# Changes to a minibinder against a NUDIX domain-containing protein

The target was a NUDIX domain-containing protein from Alphaproteobacteria, or possibly one domain of it: MTGRFPVSIKAVLLDQDIAPKDSVWLALNDRAEWELPGGRLEAGEQPPDCLRREVAEELGLNVAVGAILGSWVFEPIPQHPVVIIAYACQRLGQEDARLSAEHRAIARHPVVALAHLPLPGVYRHAIAEALCR

The starting design was a 68-residue minibinder: DDDDEAIVEVRIRKEDGKRIARIVIRYRGLPTTIYTDEKHLDFLLNLIYKYYSKLGAKIRLFIYVEEN

Co-folded model of the target and the binder:
């Protein structure tokens, strides 16, 4: 019997306020882990549309969706794997981010200091892929 | 011996009927910006304290409440 996997579309949104490629946007989940913004793909949606919707909902930011960075199976809960598809994104405009009710916190965090964060490896890998470009 | 410092500035203002805390942490020239609801501020400050204390940094905290 073939398994059925939920698909979560994730954004690597690098933000270069002063210095190039210095920070990435993250959201704090209910497990007190940082994760990439994004969410479940909805019926009738293409992945870029999902990301534009989710980033606007979660961060209050508009984004341009760029290249696919990769896809991985991630198992945050045992026996409940999720397919993660990550895209590079770029912020449109200069507006400040706005917290939504979906997360307790959102952050713009220096990419050179991610090693000390509670941030799952699948998201670290996606960020590393974006920085290689 | 040099003391390592993390400067934590918290600015609280009203946004869409909620009080939102904007936390800017400056450590070794690198800024981190965190947005949280004021009701979660103590949780976030504890997380920040644990993180930077593990790095050996002293934390200097400044809290500002802004009128909107």
């Amino acid at each position: 019997m073939t398994g059925r996997f939920p698909v979560s579309i994730k954004a690597v949104l690098l933000d270069q306020d002063i210095a190039p490629k210095d920070s990435v946007w993250l959201a704090l989940n209910d497990r007190a882990e940082w994760e990439l913004p994004g969410g479940r793909l909805e019926a009738g949606e293409q992945p870029p549309d999902c990301l534009r919707r989710e980033v606007a909902e979660e961060l209050g930011l508009n984004v341009a969706v760029g290249a696919i960075l990769g896809s991985w199976v991630f198992e945050p809960i045992p026996q409940h794997p999720v397919v993660i598809i990550a895209y590079a994104c770029q912020r449109l405009g200069q507006e400040d981010a706005r917290l939504s009710a979906e997360h307790r916190a959102i952050a713009r965090h220096p990419v050179v200091a991610l090693a000390h964060l509670p941030l799952p490896g699948v998201y670290r890998h996606a960020i590393a892929e974006a920085l290689c470009r | 011996d040099d003391d390592d410092e993390a400067i934590v500035e918290v600015r609280i203002r009203k946004e869409d009927g909620k009080r939102i805390a904007r936390i800017v942490i400056r450590y070794r020239g690198l800024p981190t910006t965190i947005y949280t609801d004021e009701k979660h501020l103590d949780f976030l400050l504890n997380l920040i304290y644990k993180y930077y204390s593990k790095l050996g940094a002293k934390i200097r905290l400044f809290i500002y409440v802004e009128e909107n």

At the binding site, the binder's third strand lay alongside a target strand, with backbone hydrogen bonds joining binder Thr33 and Tyr35 to target Arg108 and Ile106. The binder's first helix covered the neighboring surface, from target Arg104 across Leu28 to a loop bearing His116 and Leu117.

All structures and binding effects here were computed, not measured, and may be mistaken. Each mutant was built on and compared with the baseline, meaning the best design up to that point.

Mutant 1. It seemed from the prediction that D37R left affinity for the target higher. On the binder's third strand, Asp37 had only grazed target Leu99 and Arg104, whereas Arg37 rested against Leu99. Arginine has a long hydrocarbon stem beneath its charge, which probably suited the leucine. D37R entered the baseline.

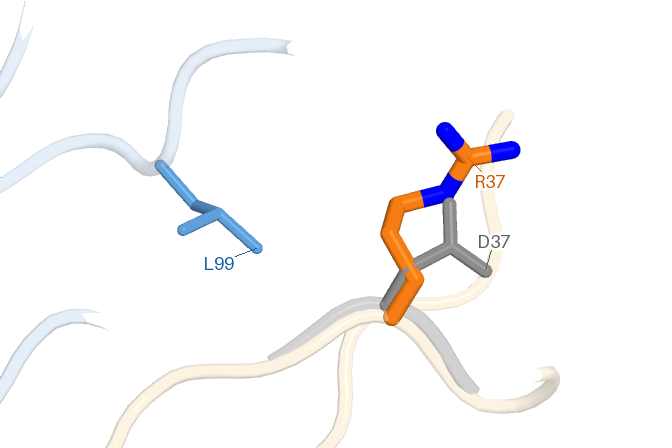
D37R beside target Leu99, with the old side chain in gray, the new one in orange and the target in blue. These views use one predicted model apiece and draw its polar contacts as dashes; only those that persist from model to model count as bonds in the text.

Mutant 2. Should the binder carry I34L/H40M/L55H, its affinity was expected to fall steeply. On the strand, Leu34 kept the contacts with target Trp34 and Ala107. On the helix, position 40 traded target Arg104 for His103, and His55 scarcely reached target His116. Binder Phe43 also left Arg104, and binder Leu44 left target Leu28. The helix may have been less well seated, though no single change could be blamed.

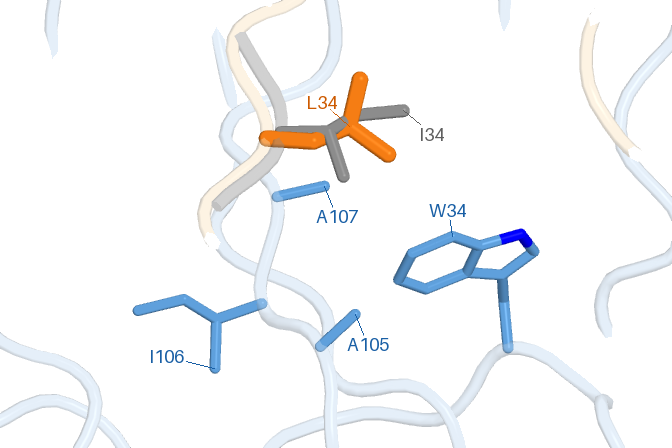
I34L with target Trp34, Ala105, Ile106 and Ala107.

Mutant 3. Predicted binding under H40E/Y51I was roughly preserved. Binder Glu40 added a salt bridge to target Arg104. Farther along the helix, Ile51 still met target His116 but lacked the tyrosine's contact with Leu117 and its hydrogen bond to the Ala115 backbone. A gain may have offset a loss, or both may have mattered little. The baseline stood.

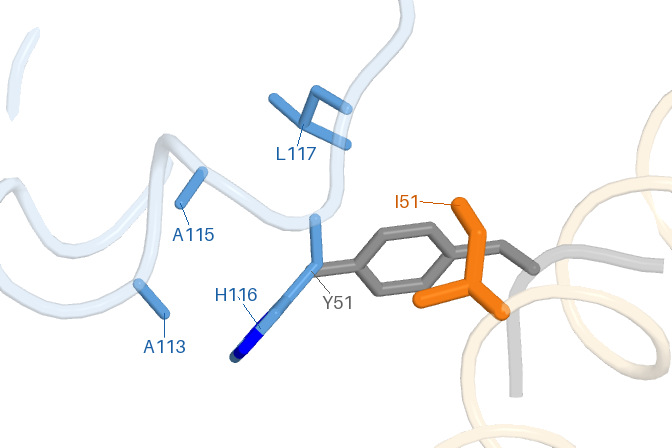
Y51I with target Ala113, Ala115, His116 and Leu117.

Mutant 4. Computed affinity following P31E, with the baseline as reference, was about maintained. Binder Pro31, early in the third strand, had leaned on target Asp17 and Ile18, while Glu31 formed a salt bridge with target Arg108 instead. Charged groups give up some hydration to pair, so a new bridge need not bring a net gain. The change was set aside.

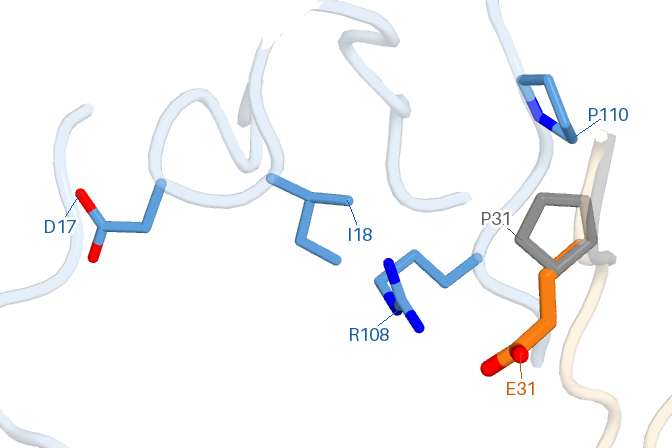
P31E with target Asp17, Ile18, Arg108 and Pro110.

Mutant 5. The model suggested that Y35A/T36D/F43D left affinity far lower than before, and it could not place the binder reliably. In the baseline, binder Tyr35 had touched target Trp25 and Ile106, while binder Thr36 hydrogen-bonded to the backbone of target Arg104 and binder Phe43 lay against that arginine. Removing aromatic surface while adding charges plausibly undid the fit, but there were no trustworthy new contacts to examine.

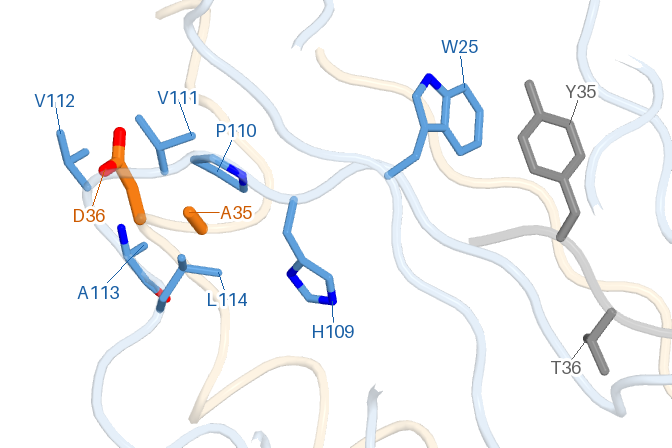
Y35A/T36D laid onto the baseline's pose, with target Trp25 and His109 through Leu114.

Mutant 6. L30F/Y35A appeared to leave modelled affinity much lower. Binder Phe30 met target Pro110 and Val112, as the leucine had. Binder Ala35 kept its backbone pairing and contact with target Ile106 but could not reach Trp25. Pairing alone was apparently not enough, and the lost bulk at 35 was a likely cause, although the larger ring at 30 may have contributed.

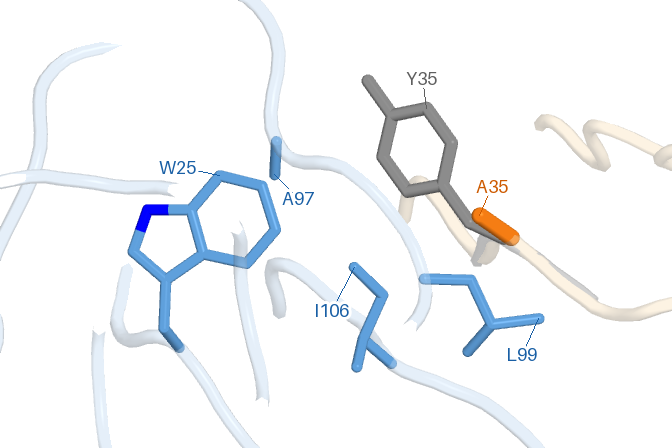
Y35A with target Trp25, Ala97, Leu99 and Ile106.

Mutant 7. Were the binder to carry G29M/H40Y, its affinity was predicted to drop sharply. Binder Gly29, in a loop, had brushed target Ile18, and Met29 found no lasting partner. Binder Tyr40 stayed against target Arg104. Elsewhere, binder Leu30 and Leu44 lost target Pro110 and Leu28, respectively. Glycine allows turns that other residues resist, so the loop may have been strained, or the tyrosine may have crowded the helix.

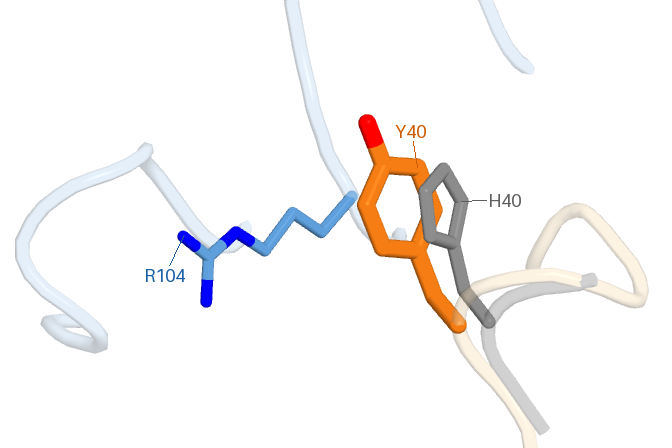
H40Y with target Arg104.

Mutant 8. Binding under R13E was predicted to be impaired. Neither residue at this position on the binder's first strand held a steady contact with the target, and binder Tyr51 even gained interactions with target His116, Leu117 and Pro118. The contacts therefore did not explain the result. Repulsion between the new glutamate and target Asp96 was one possibility.

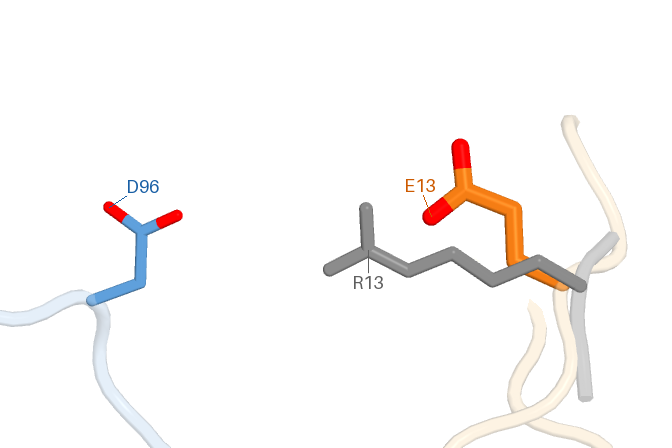
R13E with target Asp96.

Mutant 9. Relative to the baseline, modelled affinity following Y35Q/R37W/Y51F decreased greatly, and no dependable arrangement of the complex emerged. The mutant put a polar amide where binder Tyr35 had met target Trp25 and Ile106, replaced the arginine lying on target Leu99 with a rigid ring system, and removed the hydroxyl of binder Tyr51. Any of these could have contributed.

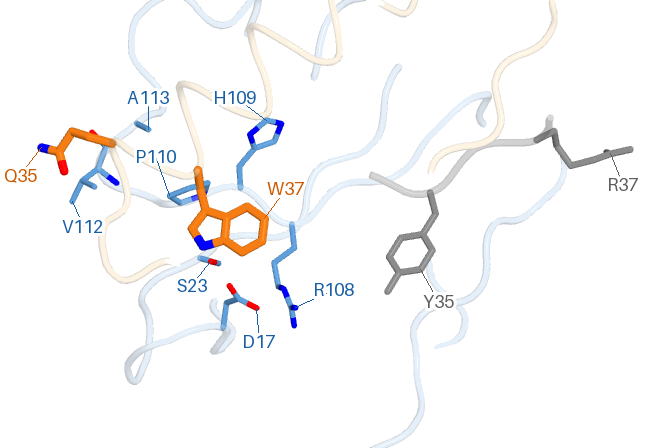
Y35Q/R37W laid onto the baseline's pose, with target residues including Asp17, Ser23, Arg108 and His109.

Mutant 10. The model indicated that P31E/T33I/Y35I left affinity higher than before. Both binder isoleucines kept the backbone pairing, with Ile33 also lying along target Arg108 and Ile35 exchanging target Trp25 for Ala97 while staying on Ile106. Binder Glu31 bridged to Arg108, and binder Arg22 left that like charge and hydrogen-bonded to the Ala97 backbone. Since P31E alone had been neutral, the nonpolar, strand-favoring isoleucines probably helped, singly or together. All three changes joined D37R in the baseline.

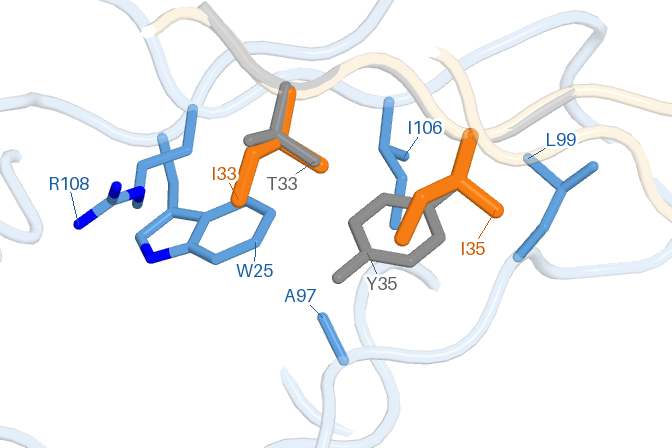
T33I/Y35I with target Trp25, Ala97, Leu99, Ile106 and Arg108.

Mutant 11. It seemed that Y51L/L55M left predicted affinity about where it was. On the binder's helix, Leu51 retained target His116 but gave up Leu117 and a hydrogen bond to the Ala113 backbone, while Met55 made fuller contact with His116. Either the tyrosine's extra interactions were worth little or the methionine made up for them. Neither change was kept.

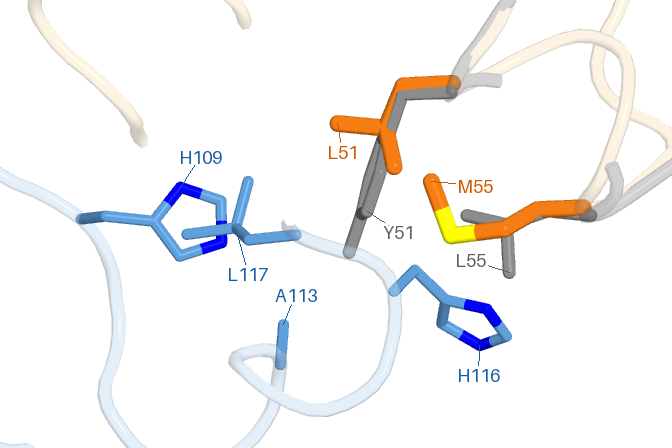
Y51L/L55M with target His109, Ala113, His116 and Leu117.

Mutant 12. Should the binder carry I35V/L47V, its affinity was expected to fall. Each change removed a carbon atom. Binder Val35 held on to target Ile106 but no longer reached Ala97, and on the helix Val47 lost the leucine's faint contact with target Leu28. Binder Phe43 also parted from target Arg104. The shorter side chains probably left nonpolar space unfilled.

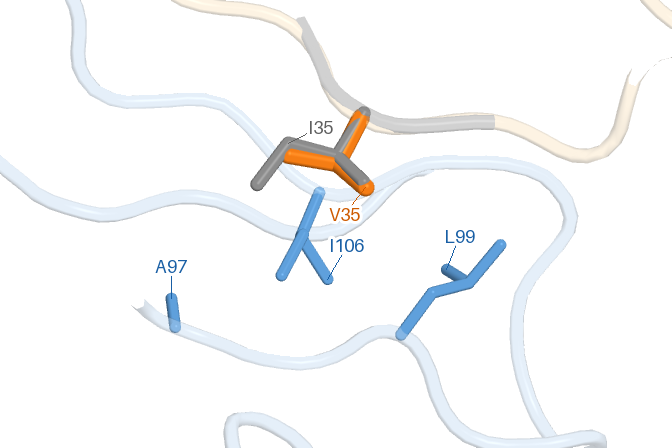
I35V with target Ala97, Leu99 and Ile106.

Mutant 13. Computed binding under L55M alone was essentially preserved. Binder Leu55 had only skimmed target His116, and Met55 made no persistent contact. This end of the helix seemed peripheral enough to accept either nonpolar residue, and the baseline kept its leucine.

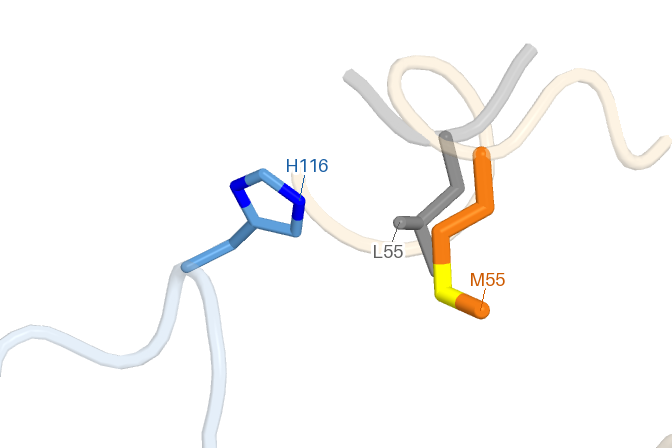
L55M with target His116.

Mutant 14. Predicted affinity following D16Y/G29Q/T36L decreased against the baseline. In the binder's loops, Tyr16 settled against target Arg98, and Gln29, like the glycine, hardly met target Lys21. On the strand, Leu36 still touched target Ala105 but lost the hydrogen bond to the Arg104 backbone. Binder Phe43 shifted from Arg104 to target Ala32, and binder Leu44 left target Leu28 and Ala105. Leucine, larger than threonine and lacking its hydroxyl, may have displaced the helix, though it was not tested alone.

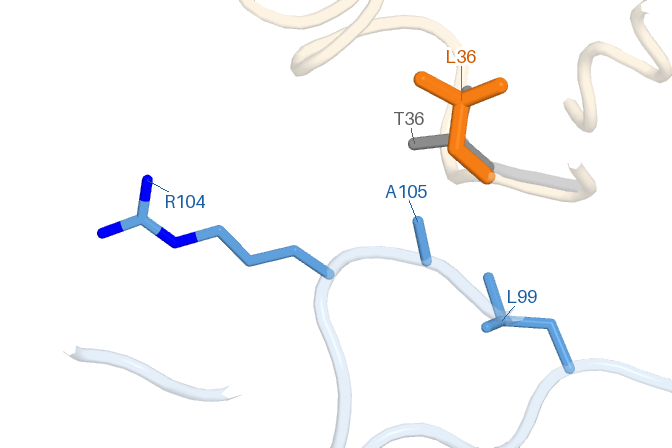
T36L with target Leu99, Arg104 and Ala105.

Mutant 15. The model suggested that E31L/T32K/I35G left affinity much lower than before, with no credible placement of the binder. The replaced residues had supplied a salt bridge to target Arg108 and contacts with target His109, Ala97 and Ile106. Glycine offers no side chain and favors strands poorly, while the other changes made the strand more positive near Arg108. Together they may have disrupted the pairing.

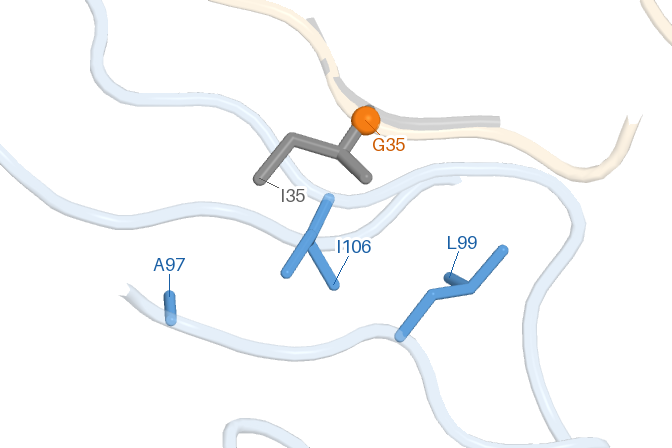
I35G with target Ala97, Leu99 and Ile106.

Mutant 16. I35Y/T36Y/Y51F appeared to leave computed affinity far lower. Binder Tyr35 regained target Trp25, and binder Arg13 and Arg22 formed salt bridges with target Asp96. However, binder Tyr36 lay against target Arg104 without the threonine's hydrogen bond, and binder His40 and Phe43 lost that arginine. Binder Phe51 retained only target His116. Because earlier baselines had carried Tyr35 and position 51 had tolerated similar losses, T36Y was the likeliest cause, though unproven.

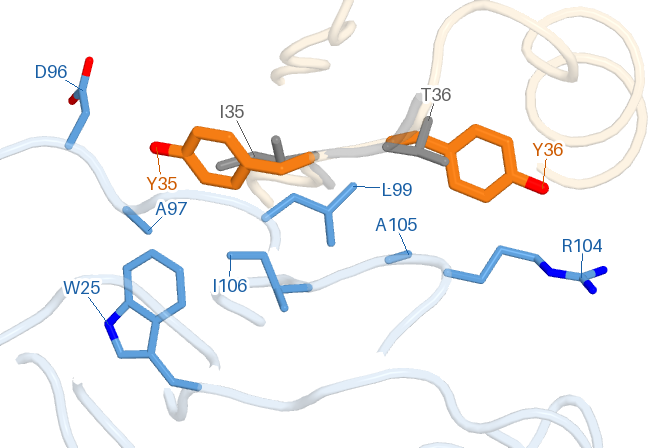
I35Y/T36Y with target residues including Trp25, Ala97, Arg104, Ala105 and Ile106.

Mutant 17. Were the binder to carry E31N/T36F/L44H, its affinity was predicted to decline. Binder Asn31 swapped the salt bridge with target Arg108 for hydrogen bonds to target Asp17. Binder Phe36 touched target Ala105 but made no bond to the Arg104 backbone, and the more polar His44 on the helix kept only glancing contact with target Leu28 and Ala105. Once more, a bulky residue at 36 accompanied the loss of helix contacts with Arg104.

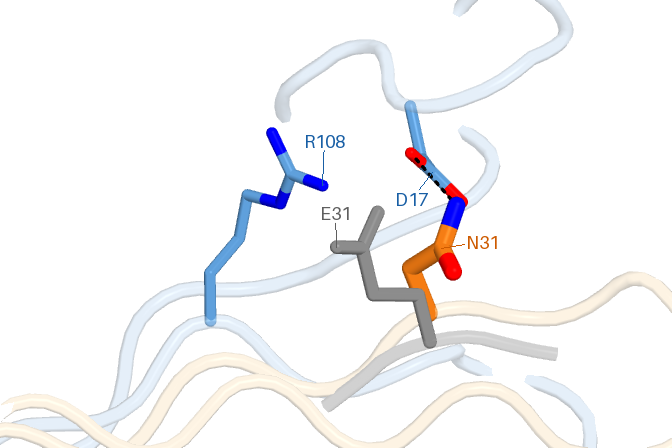
E31N with target Asp17 and Arg108.

Mutant 18. Modelled binding under I12V/H40D was improved. Binder Asp40 formed a salt bridge with target Arg104, where the histidine had simply rested. Binder Phe43 gained target Ala32, although binder Glu31 lost its bridge to target Arg108. Position 12, on the binder's first strand, had no stable target contact before or after. The aspartate was thus the likelier source of the gain, but an effect of Val12 on the fold could not be excluded. Both changes were kept.

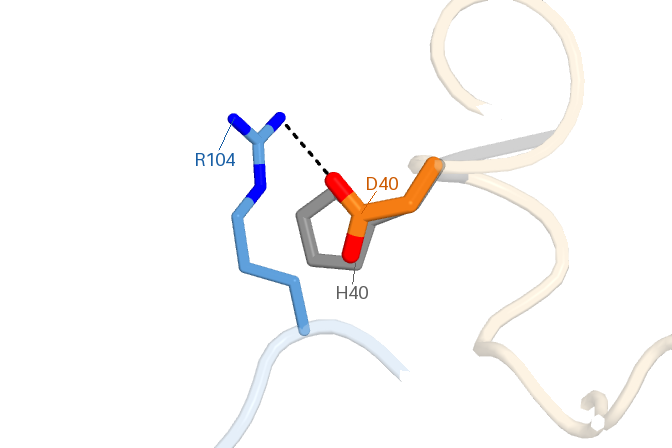
H40D with target Arg104.

The best design carried I12V/P31E/T33I/Y35I/D37R/H40D. It was predicted to bind far better than the starting design, through a confidently modelled interface. Its sequence was: DDDDEAIVEVRVRKEDGKRIARIVIRYRGLETIIITREKDLDFLLNLIYKYYSKLGAKIRLFIYVEEN

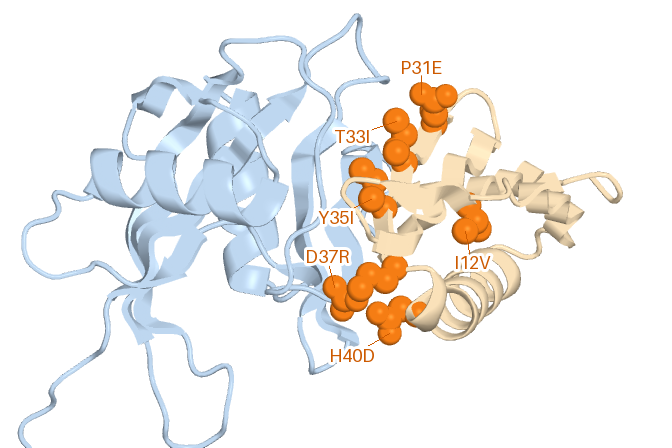
The whole final complex, with the target in pale blue, the binder in pale orange and the side chains that differ from the start as orange spheres.

Against this target, the predictions favored a binder strand paired through positions 33 and 35 with target Arg108 and Ile106. Isoleucine at both positions served best, and every mutant with a smaller or more polar replacement for the baseline residue at 35 fared worse. They also favored binder Thr36, small and able to hydrogen-bond to the target Arg104 backbone, and binder Arg37 against target Leu99, the only gain traced to a single change.

On the binder's helix, the predictions favored a short acidic side chain at 40 facing target Arg104, with glutamate appearing only in a neutral mutant. Nonpolar Phe43 and Leu44 covered target Ala32, Arg104, Leu28 and Ala105. Binder Tyr51 engaged the target's His116 loop, though mutants with isoleucine or leucine there held level, and the salt bridge from binder position 31 seemed optional.

The changes to avoid, judging mostly from combined mutants, were shrinking binder position 35, putting bulk or charge at 36, placing methionine or tyrosine at 40, making 43 or 44 polar, replacing Gly29 and reversing the charge of Arg13. New contacts at the rim did not rescue predicted affinity when the fit around target Arg104, Ala105 and Ile106 was disturbed.